Designing a minibinder for green algal 5-hydroxyisourate hydrolase

The target is 5-hydroxyisourate hydrolase, an enzyme of uric acid breakdown, from core chlorophytes. The site is a surface of strands and loops with a short helical stretch, and the binder is a 72-residue minibinder.

Target sequence, possibly a single domain: MFGGAGEPGPPPAPAAAARADAPPLRSPITTHVLDTCLGRPAPGVGVTLARLAPGSAAAWELVAAGATNRDGRIPDLLPPADWVQPGHYRITFDVAEYQARCAAEQPAFFGPAASGGPARRFYPSVSVEFEIQPQQAREHFHVPLTWNPFGYSTYRGS

Starting binder: GENDEYYLNVVLIKDGDNIIAELNVLVFNEKDELVDFQQHVELSEIESVEEVEVVDQDEDIIMLRFKVTLKQ

A model of the two together, with the target as the first chain:
């Protein structure tokens, strides 16, 4: 059914379970979303991870999707592995949907203003692009977001 | 109003040898409703600090929340 025309698959991972003293494998790409307005991890933030198709400048392929847990994390965004496909990635955070849910918690601040629309909404989403080079394929990539209605920051974490 | 409670959120981010700090004030009214968010406050605006809580942390980030009194 399926010819081998796609990207080369990952090399076989070393058998991490066969090394009794090795830490358990985890998603090679992780994130952490912090709400710097309410001062907490941001739960339930929809996250989409995409990668450019090989040889394309514009064809994004979905790699994973999930939502942050109560700690603002998605520990299983990708299947556990000690290898990640090199490529040009984009991680996208659905911060507008999260902010809309904040309106139920703190409607005086996040609720609709009398002048129309959700108060203080500025970011419909946040997308961060990053590259994983072939020689980095066994590194871990933590791409967190700090967010409030007026600004965000991201960085390569640990 | 006059019975508002003020909290300072401090986000410290390690960036190599540097620490980046983001300081924001949250204002809650007496009904425990968030009514204001003030970005980029200066430490000189804070009169006193009553309590501290670590509200989140990662390998490279700590977010702290202090109950504060602002200078008049």
């Amino acid at each position: 059914m399926f010819g081998g025309a796609g990207e080369p698959g990952p090399p076989p991972a070393p058998a991490a379970a066969a090394r009794a003293d090795a830490p358990p494998l985890r998603s090679p790409i992780t994130t952490h979303v912090l709400d710097t307005c309410l001062g907490r991890p941001a739960p339930g933030v929809g996250v989409t991870l995409a990668r450019l198709a090989p040889g394309s400048a514009a064809a994004w392929e979905l790699v994973a999707a999930g939502a942050t847990n109560r700690d603002g994390r998605i520990p299983d965004l990708l299947p556990p592995a000690d290898w990640v496909q090199p490529g040009h990635y984009r991680i996208t955070f659905d911060v507008a949907e999260y902010q809309a849910r904040c309106a139920a918690e703190q409607p005086a601040f996040f609720g609709p203003a009398a002048s129309g629309g959700p108060a203080r909404r500025f970011y419909p989403s946040v997308s961060v692009e990053f590259e994983i080079q072939p020689q980095q394929a066994r590194e871990h990539f933590h791409v967190p977001l700090t967010w409030n209605p007026f600004g965000y920051s991201t960085y390569r974490g640990s | 109003g006059e019975n508002d409670e003020y909290y300072l959120n401090v986000v410290l981010i390690k960036d190599g040898d540097n620490i980046i700090a983001e300081l924001n004030v949250l204002v809650f009214n007496e009904k425990d409703e968030l009514v204001d968010f003030q970005q980029h406050v200066e430490l000189s605006e804070i009169e006193s600090v009553e309590e501290v809580e670590v509200v989140d942390q990662d390998e490279d980030i700590i977010m702290l929340r202090f109950k504060v009194t602002l200078k008049q």

The site takes in the target's His32 to Pro41, Arg73, Gln106 to Phe110, and residues from His142 to Ser158. All structures and binding effects here are computed from modelled interfaces, not measured. Each round applies one or more swaps to the binder's running best.

Round 1. Asp36→Pro with Gln57→Met may render the binder less potent than the running best, here the starting design. Both original residues are peripheral, Asp36 grazing target Phe109 and Gln57 grazing target His32 and Arg73. The variant cannot be placed reliably. Proline may disturb the binder's third strand, but the two swaps cannot be judged separately.

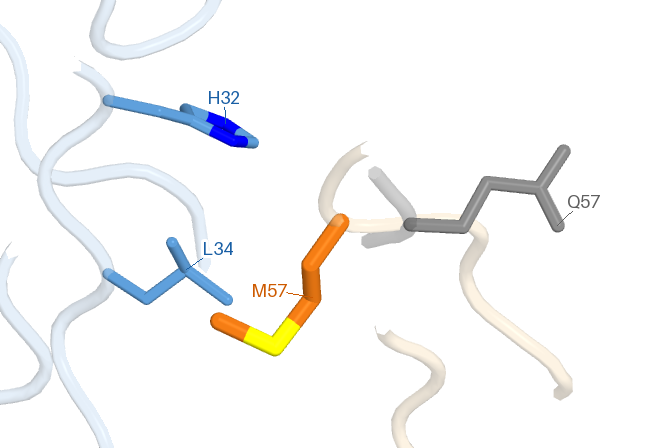
Gln57→Met laid onto the earlier pose near target His32 and Leu34, with the old side chain gray, the new one orange and target residues blue. Here and below, any dashes link polar atoms that lie close in one sampled model; the text counts only contacts that most of the models share.

Round 2. The predicted consequence of Asn9→Tyr, Asn24→Ser and Phe28→His is weakened binding. In the first strand, binder Asn9 hydrogen-bonds to the backbone of target Thr36, while the other two positions, in the second strand, hardly reach the target. The variant has no dependable pose. Replacing a compact amide with a large ring could cost that bond, though any of the swaps may contribute.

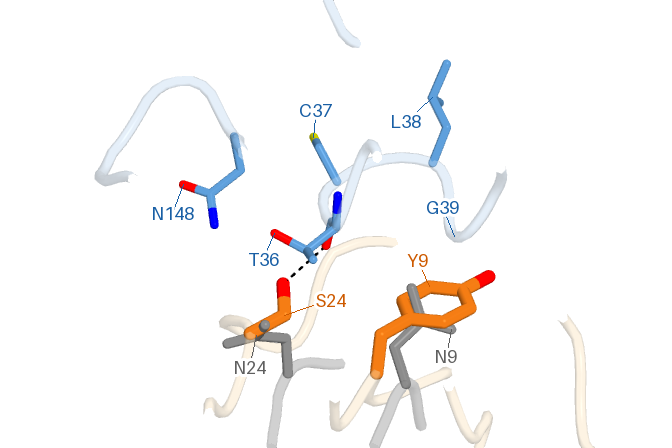
Asn9→Tyr and Asn24→Ser with target Thr36, Cys37, Leu38, Gly39 and Asn148.

Round 3. As a result of Asp36→Leu, predicted affinity decreases. Binder Asp36 only brushes target Phe109, yet with leucine the model finds no convincing placement. So faint a contact does not explain the loss; a bulkier, greasier side chain may simply suit this strand position poorly.

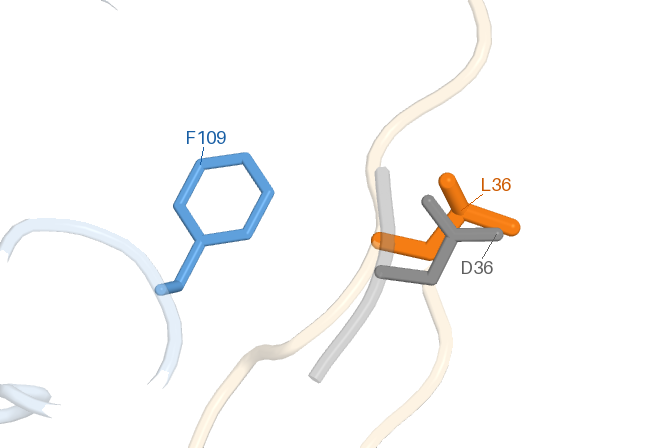
Asp36→Leu laid onto the earlier pose, beside target Phe109.

Round 4. For the variant with Asp32→Gln, Glu33→Ile and Asp56→Tyr, we'd expect binding on par with the running best's. The pose shifts. In the binder's loop, Gln32 stays peripheral, and Ile33 lies against target Cys37, Phe109 and Pro118, whereas Glu33 met Ala108. In the fourth strand, Tyr56 rests on target Arg40 and Pro41 but lacks the aspartate's hydrogen bond to His32. Binder Phe28 gains target Phe109, while binder Phe37 leaves target Thr36 and Cys37. Gains and losses seem to cancel, and the starting design stays.

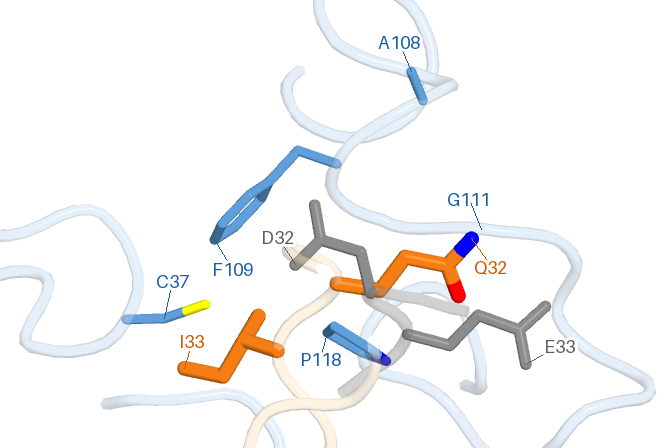
Glu33→Ile and Asp32→Gln, with the old binder laid onto the new pose, near target Cys37, Ala108, Phe109, Gly111 and Pro118.

Round 5. Ile13→Tyr, Asn24→Phe and Gln39→Glu may render the binder far more potent than the running best. Phe24 sits against target Thr36, which the asparagine only skimmed, plausibly because a broad ring covers more of the threonine. Tyr13 and Glu39 keep their predecessors' contacts with target Tyr155 and Phe150, respectively. Binder Asn9 adds a hydrogen bond to the backbone of target Cys37, and binder Ile61 reaches target Tyr155. No single swap can take the credit, and all three carry forward.

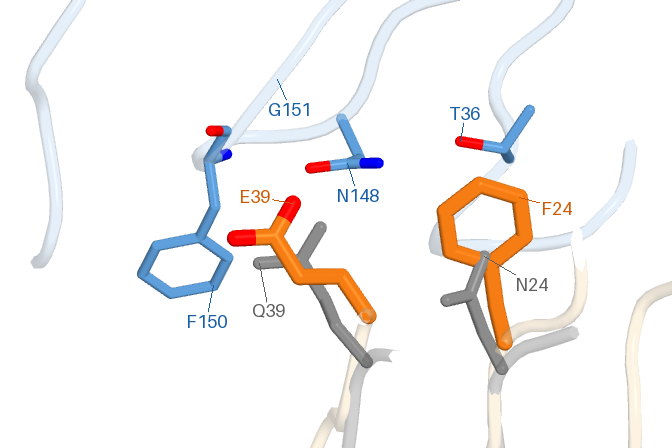
Gln39→Glu and Asn24→Phe with target Thr36, Asn148, Phe150 and Gly151.

Round 6. The computed consequence of Phe24→Gln and Asp36→Lys is weakened binding. Gln24 still meets target Thr36, and Lys36 stays at the fringe of target Phe109. However, binder Asn9 loses its bonds to the backbone of target Thr36 and Cys37, and binder Glu39 leaves target Phe150. The ring may help seat its neighbours, or the long lysine may be unwelcome, as leucine was.

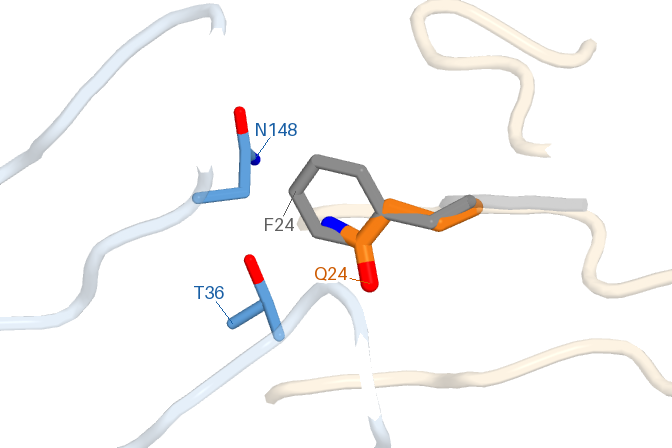
Phe24→Gln with target Thr36 and Asn148.

Round 7. As a result of Glu33→Val, predicted affinity decreases sharply. Binder Glu33 lies against target Ala108, whereas valine scarcely reaches it or Gln106. Next door, binder Leu34 loses its backbone hydrogen bond with target Phe109, and a salt bridge gained between binder Asp58 and target Arg73 does not compensate. Glutamate may help hold the loop in this pose. The similarly branched isoleucine was tolerated in round 4, but with other swaps and a shifted pose.

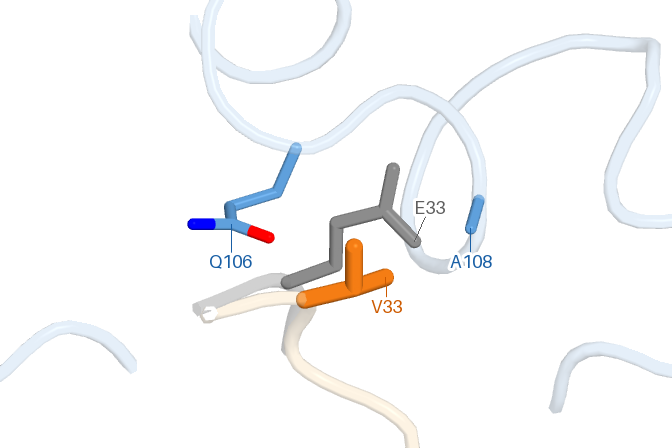
Glu33→Val with target Gln106 and Ala108.

Round 8. For the variant with Glu22→Met, Val35→Thr and Asp56→His, we'd expect weaker binding than the running best's. The binder adopts a different pose. Met22 contacts target Thr146 in place of the glutamate's hydrogen bond to Ser153, and Thr35 remains marginal. His56 lies on target Arg40 and Pro41 without the aspartate's bond to His32. The lost polar contacts may matter, although round 4 gave up the His32 bond at no net cost.

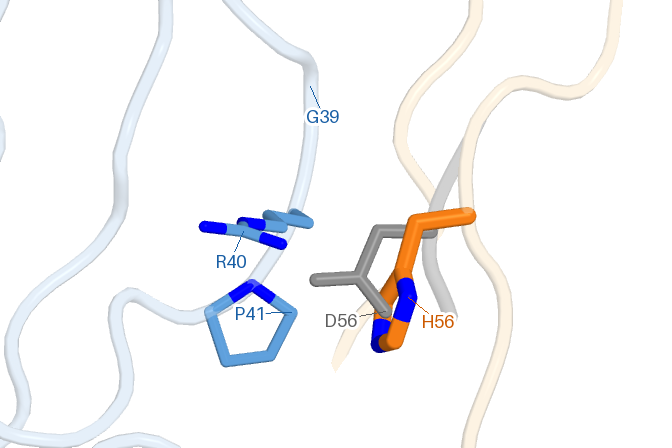
Asp56→His, with the old binder laid onto the new pose, near target Gly39, Arg40 and Pro41.

Round 9. Glu33→Asp with Phe37→Leu may render the binder far less potent than the running best. Binder Phe37, in the third strand, nestles among target Thr36, Cys37, Phe109, Asn148 and Phe150. The variant cannot be positioned with any certainty. Leucine probably fills this partly aromatic hollow less well, but shortening the sensitive Glu33 could also account for the drop.

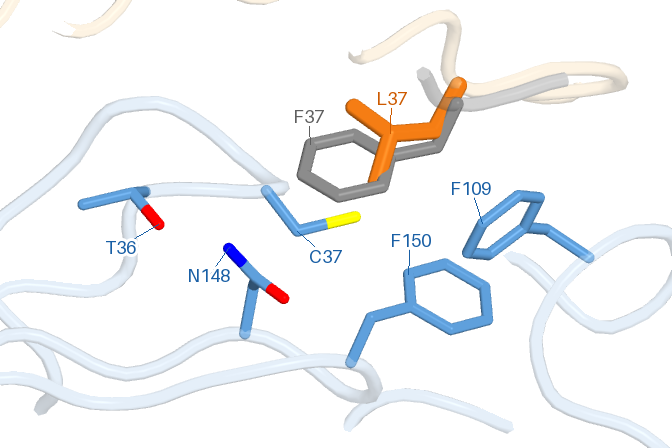
Phe37→Leu with target Thr36, Cys37, Phe109, Asn148 and Phe150.

Round 10. The predicted consequence of Leu26→Ala and Arg65→Gln is strengthened binding. Ala26 retains only a trace of the leucine's contact with target Cys37. In the fifth strand, Gln65 brushes target Leu38 and Gly39, where arginine had no lasting partner. The backbone of binder Asp32 now bonds to target Gln106, and binder Leu34 gains target Phe110 while losing its backbone bond with Phe109. These exchanges do not clearly explain the gain, though smaller side chains may let the binder settle. Both swaps carry forward.

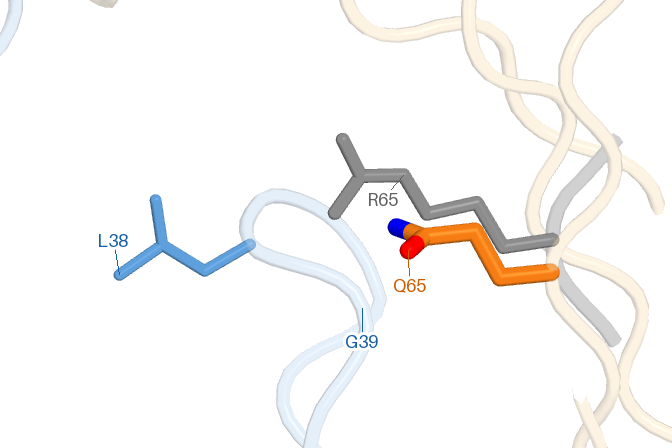
Arg65→Gln with target Leu38 and Gly39.

Round 11. As a result of Asn9→Tyr, Tyr13→Val and Leu34→His, modelled affinity falls steeply. In the running best, Asn9 bonds to the target backbone, Tyr13 meets target Tyr155, and binder Leu34 tucks against target Gln106, Phe109 and Phe110. No trustworthy pose emerges for the variant. A polar histidine is likely a poor partner for the two phenylalanines, but three contact points change at once.

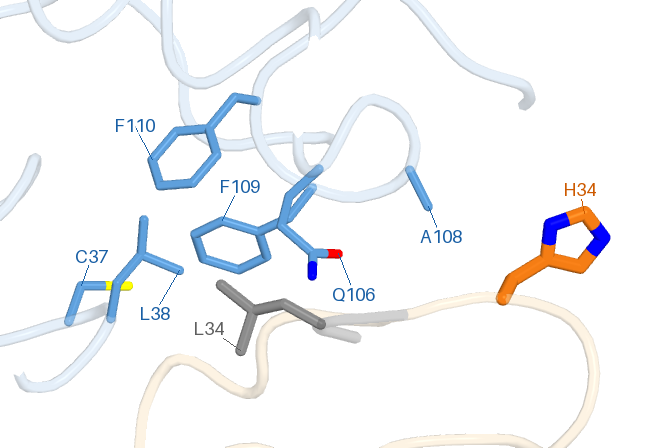
Leu34→His laid onto the earlier pose, with target Cys37, Leu38, Gln106, Ala108, Phe109 and Phe110.

Round 12. For the Asp36→Ser variant, we'd expect binding on par with the running best's. Serine grazes target Phe109 just as aspartate does. Alongside the leucine result, this suggests that the position accepts a small polar side chain and needs no charge. The swap is not kept.

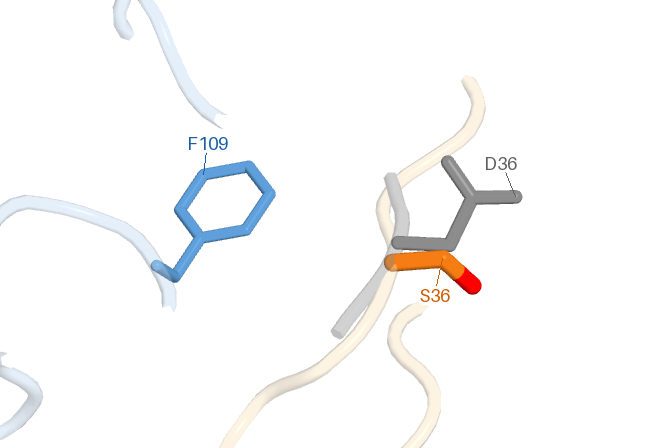
Asp36→Ser beside target Phe109.

Round 13. Met63→Phe may render the binder more potent than the running best. From the fifth strand, methionine covers target Leu34, Thr36, Gly39 and Arg40. Phenylalanine keeps all of these and adds target Asp35. A flat, rigid ring probably fits this stretch more fully, helped by the open space over the glycine. The gain belongs to this swap alone, and it carries forward.

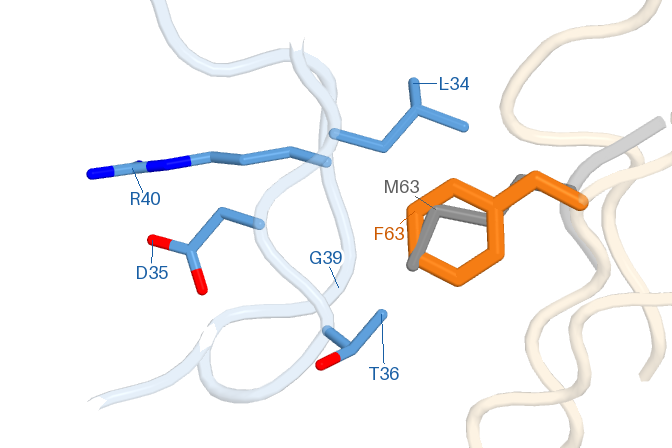
Met63→Phe with target Leu34, Asp35, Thr36, Gly39 and Arg40.

Round 14. The expected consequence of Phe37→Leu, Glu39→Trp and Val55→Glu is greatly weakened binding. The binder's Phe37 normally fills its hollow, with Glu39 against target Phe150 and Val55 against target Arg40. The variant yields no credible arrangement. Losing the ring is again a suspect, as is crowding by tryptophan, and any attraction between Glu55 and the arginine fails to rescue it.

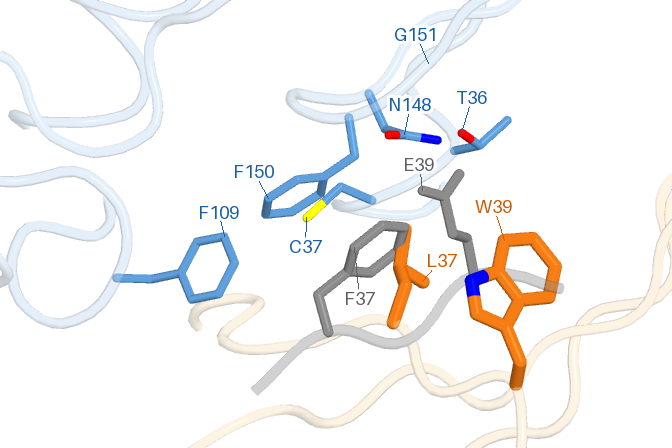
Phe37→Leu and Glu39→Trp laid onto the earlier pose, with target Thr36, Cys37, Phe109, Asn148, Phe150 and Gly151.

Round 15. As a result of Val35→Ile and Glu59→Asp, predicted affinity holds. Before and after, binder position 35 only skims target Phe109, and loop position 59 only skims target Ser158. These conservative changes at the rim seem to matter little, and neither is kept.

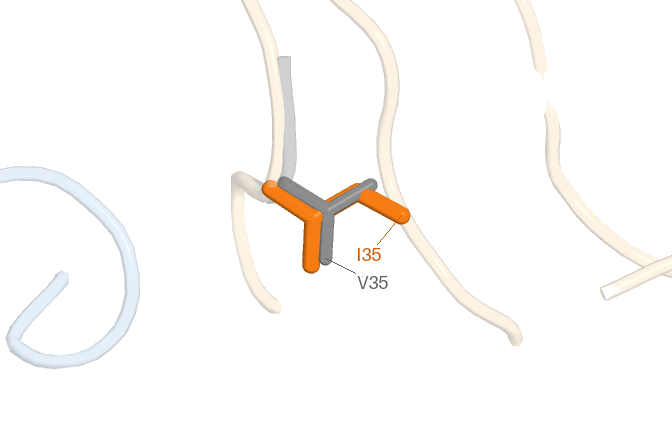
Val35→Ile, with no target residue close enough to be drawn.

Round 16. For the Val35→Ile variant on its own, we'd expect binding on par with the running best's. Isoleucine is still marginal to target Phe109. Elsewhere, binder Tyr13 gains a hydrogen bond to target Thr146 and contact with Tyr155, and binder Glu33 meets target Ala108. These additions bring no clear benefit, so valine stays.

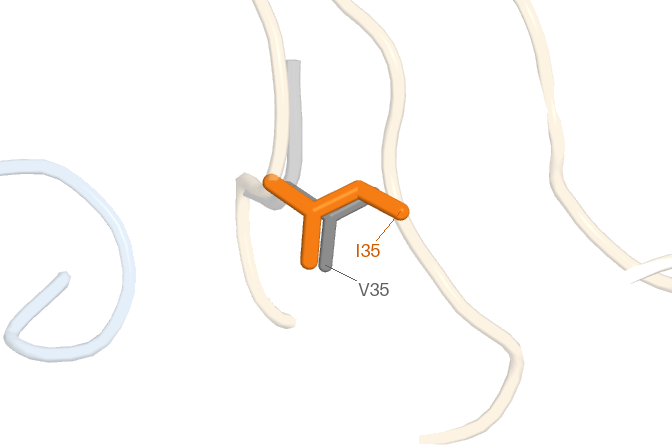
Val35→Ile alone, with no target residue in drawing range.

Round 17. Asp32→Gly, Val35→Ile and Glu59→Asp may leave the binder about as potent as the running best. Gly32 preserves the hydrogen bond to target Gln106, which comes from the backbone and so needs no side chain. The other two positions remain peripheral. Binder Asp58 loses its salt bridge with target Arg73, while the backbone of binder Gln57 gains a bond to that arginine. The running best is unchanged.

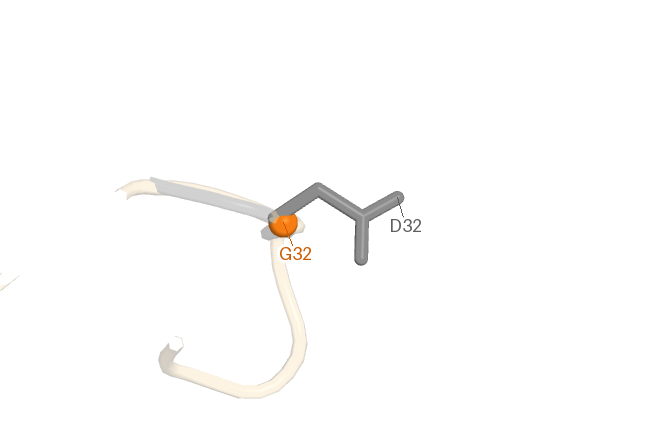
Asp32→Gly, with no target residue near enough to show.

Round 18. The predicted consequence of Phe24→Asp, Glu33→Met and Phe37→Leu is much weaker binding. Asp24 keeps contact with target Thr36 and hydrogen-bonds to it and to Asn148, and Met33 reaches target Phe109. Leu37, however, makes no sustained contact, and binder Asp32 and Leu34 both lose their bonds to target Gln106. The new polar contacts apparently cannot make up for the vacated hollow and loosened loop, though the swaps are not separable.

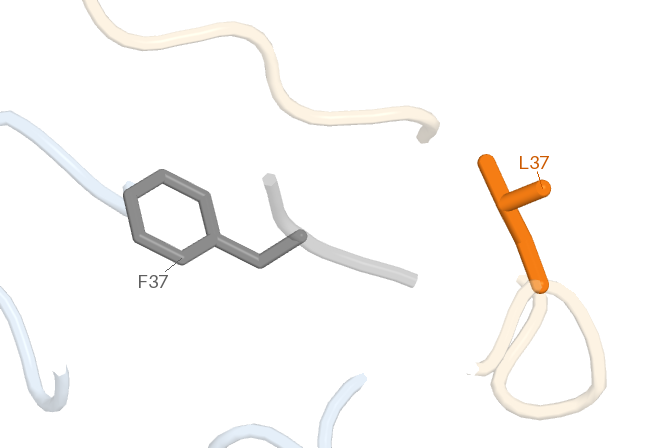
Phe37→Leu, with the old binder laid onto the new pose and no target residue close enough to be drawn.

The overall best is the round 13 design, carrying Ile13→Tyr, Asn24→Phe, Leu26→Ala, Gln39→Glu, Met63→Phe and Arg65→Gln. It is predicted to bind far better than the start, and its interface is modelled with confidence.

Final binder: GENDEYYLNVVLYKDGDNIIAELFVAVFNEKDELVDFQEHVELSEIESVEEVEVVDQDEDIIFLQFKVTLKQ

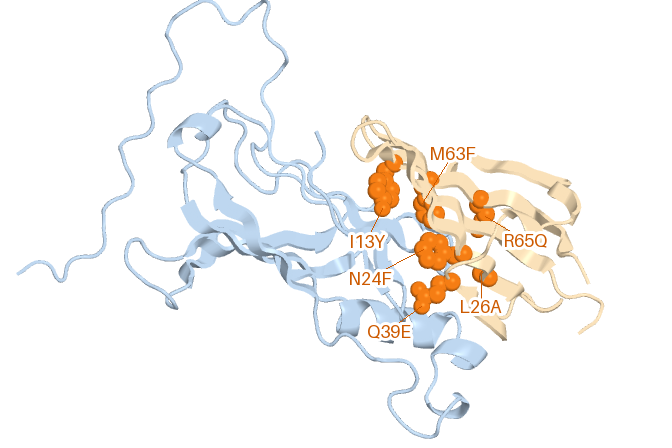
The whole final complex, with the target pale blue, the binder pale orange and side chains that differ from the start as orange spheres.

The predictions favor aromatic rings around the target's Leu34 to Arg40 stretch: binder Phe63 along it, Phe24 on Thr36, and Phe37 between it and the target's Phe109 and Phe150. Only Phe63 is tested in isolation, but every variant lacking Phe37 fares far worse. Aliphatic side chains extend the surface, with binder Leu34 against target Phe109 and Phe110, and binder Ile61 against target Leu34 and Tyr155.

The favored design surrounds these with polar contacts. Binder Asn9 bonds to the backbone of target Thr36 and Cys37, and the binder's loop backbone bonds to target Gln106. The binder's acidic Glu22, Asp56, Asp58 and Asp60 pair with target Ser153, His32, Arg73 and Ser158, respectively.

On the binder, the predictions favor keeping Glu33 and a small polar residue at position 36, and they support Ala26 and Gln65 as a pair. They argue against Val33 and Leu36 directly, and against Tyr9 and Leu37 as parts of combined swaps. Conservative changes at positions 35 and 59 are predicted to make little difference.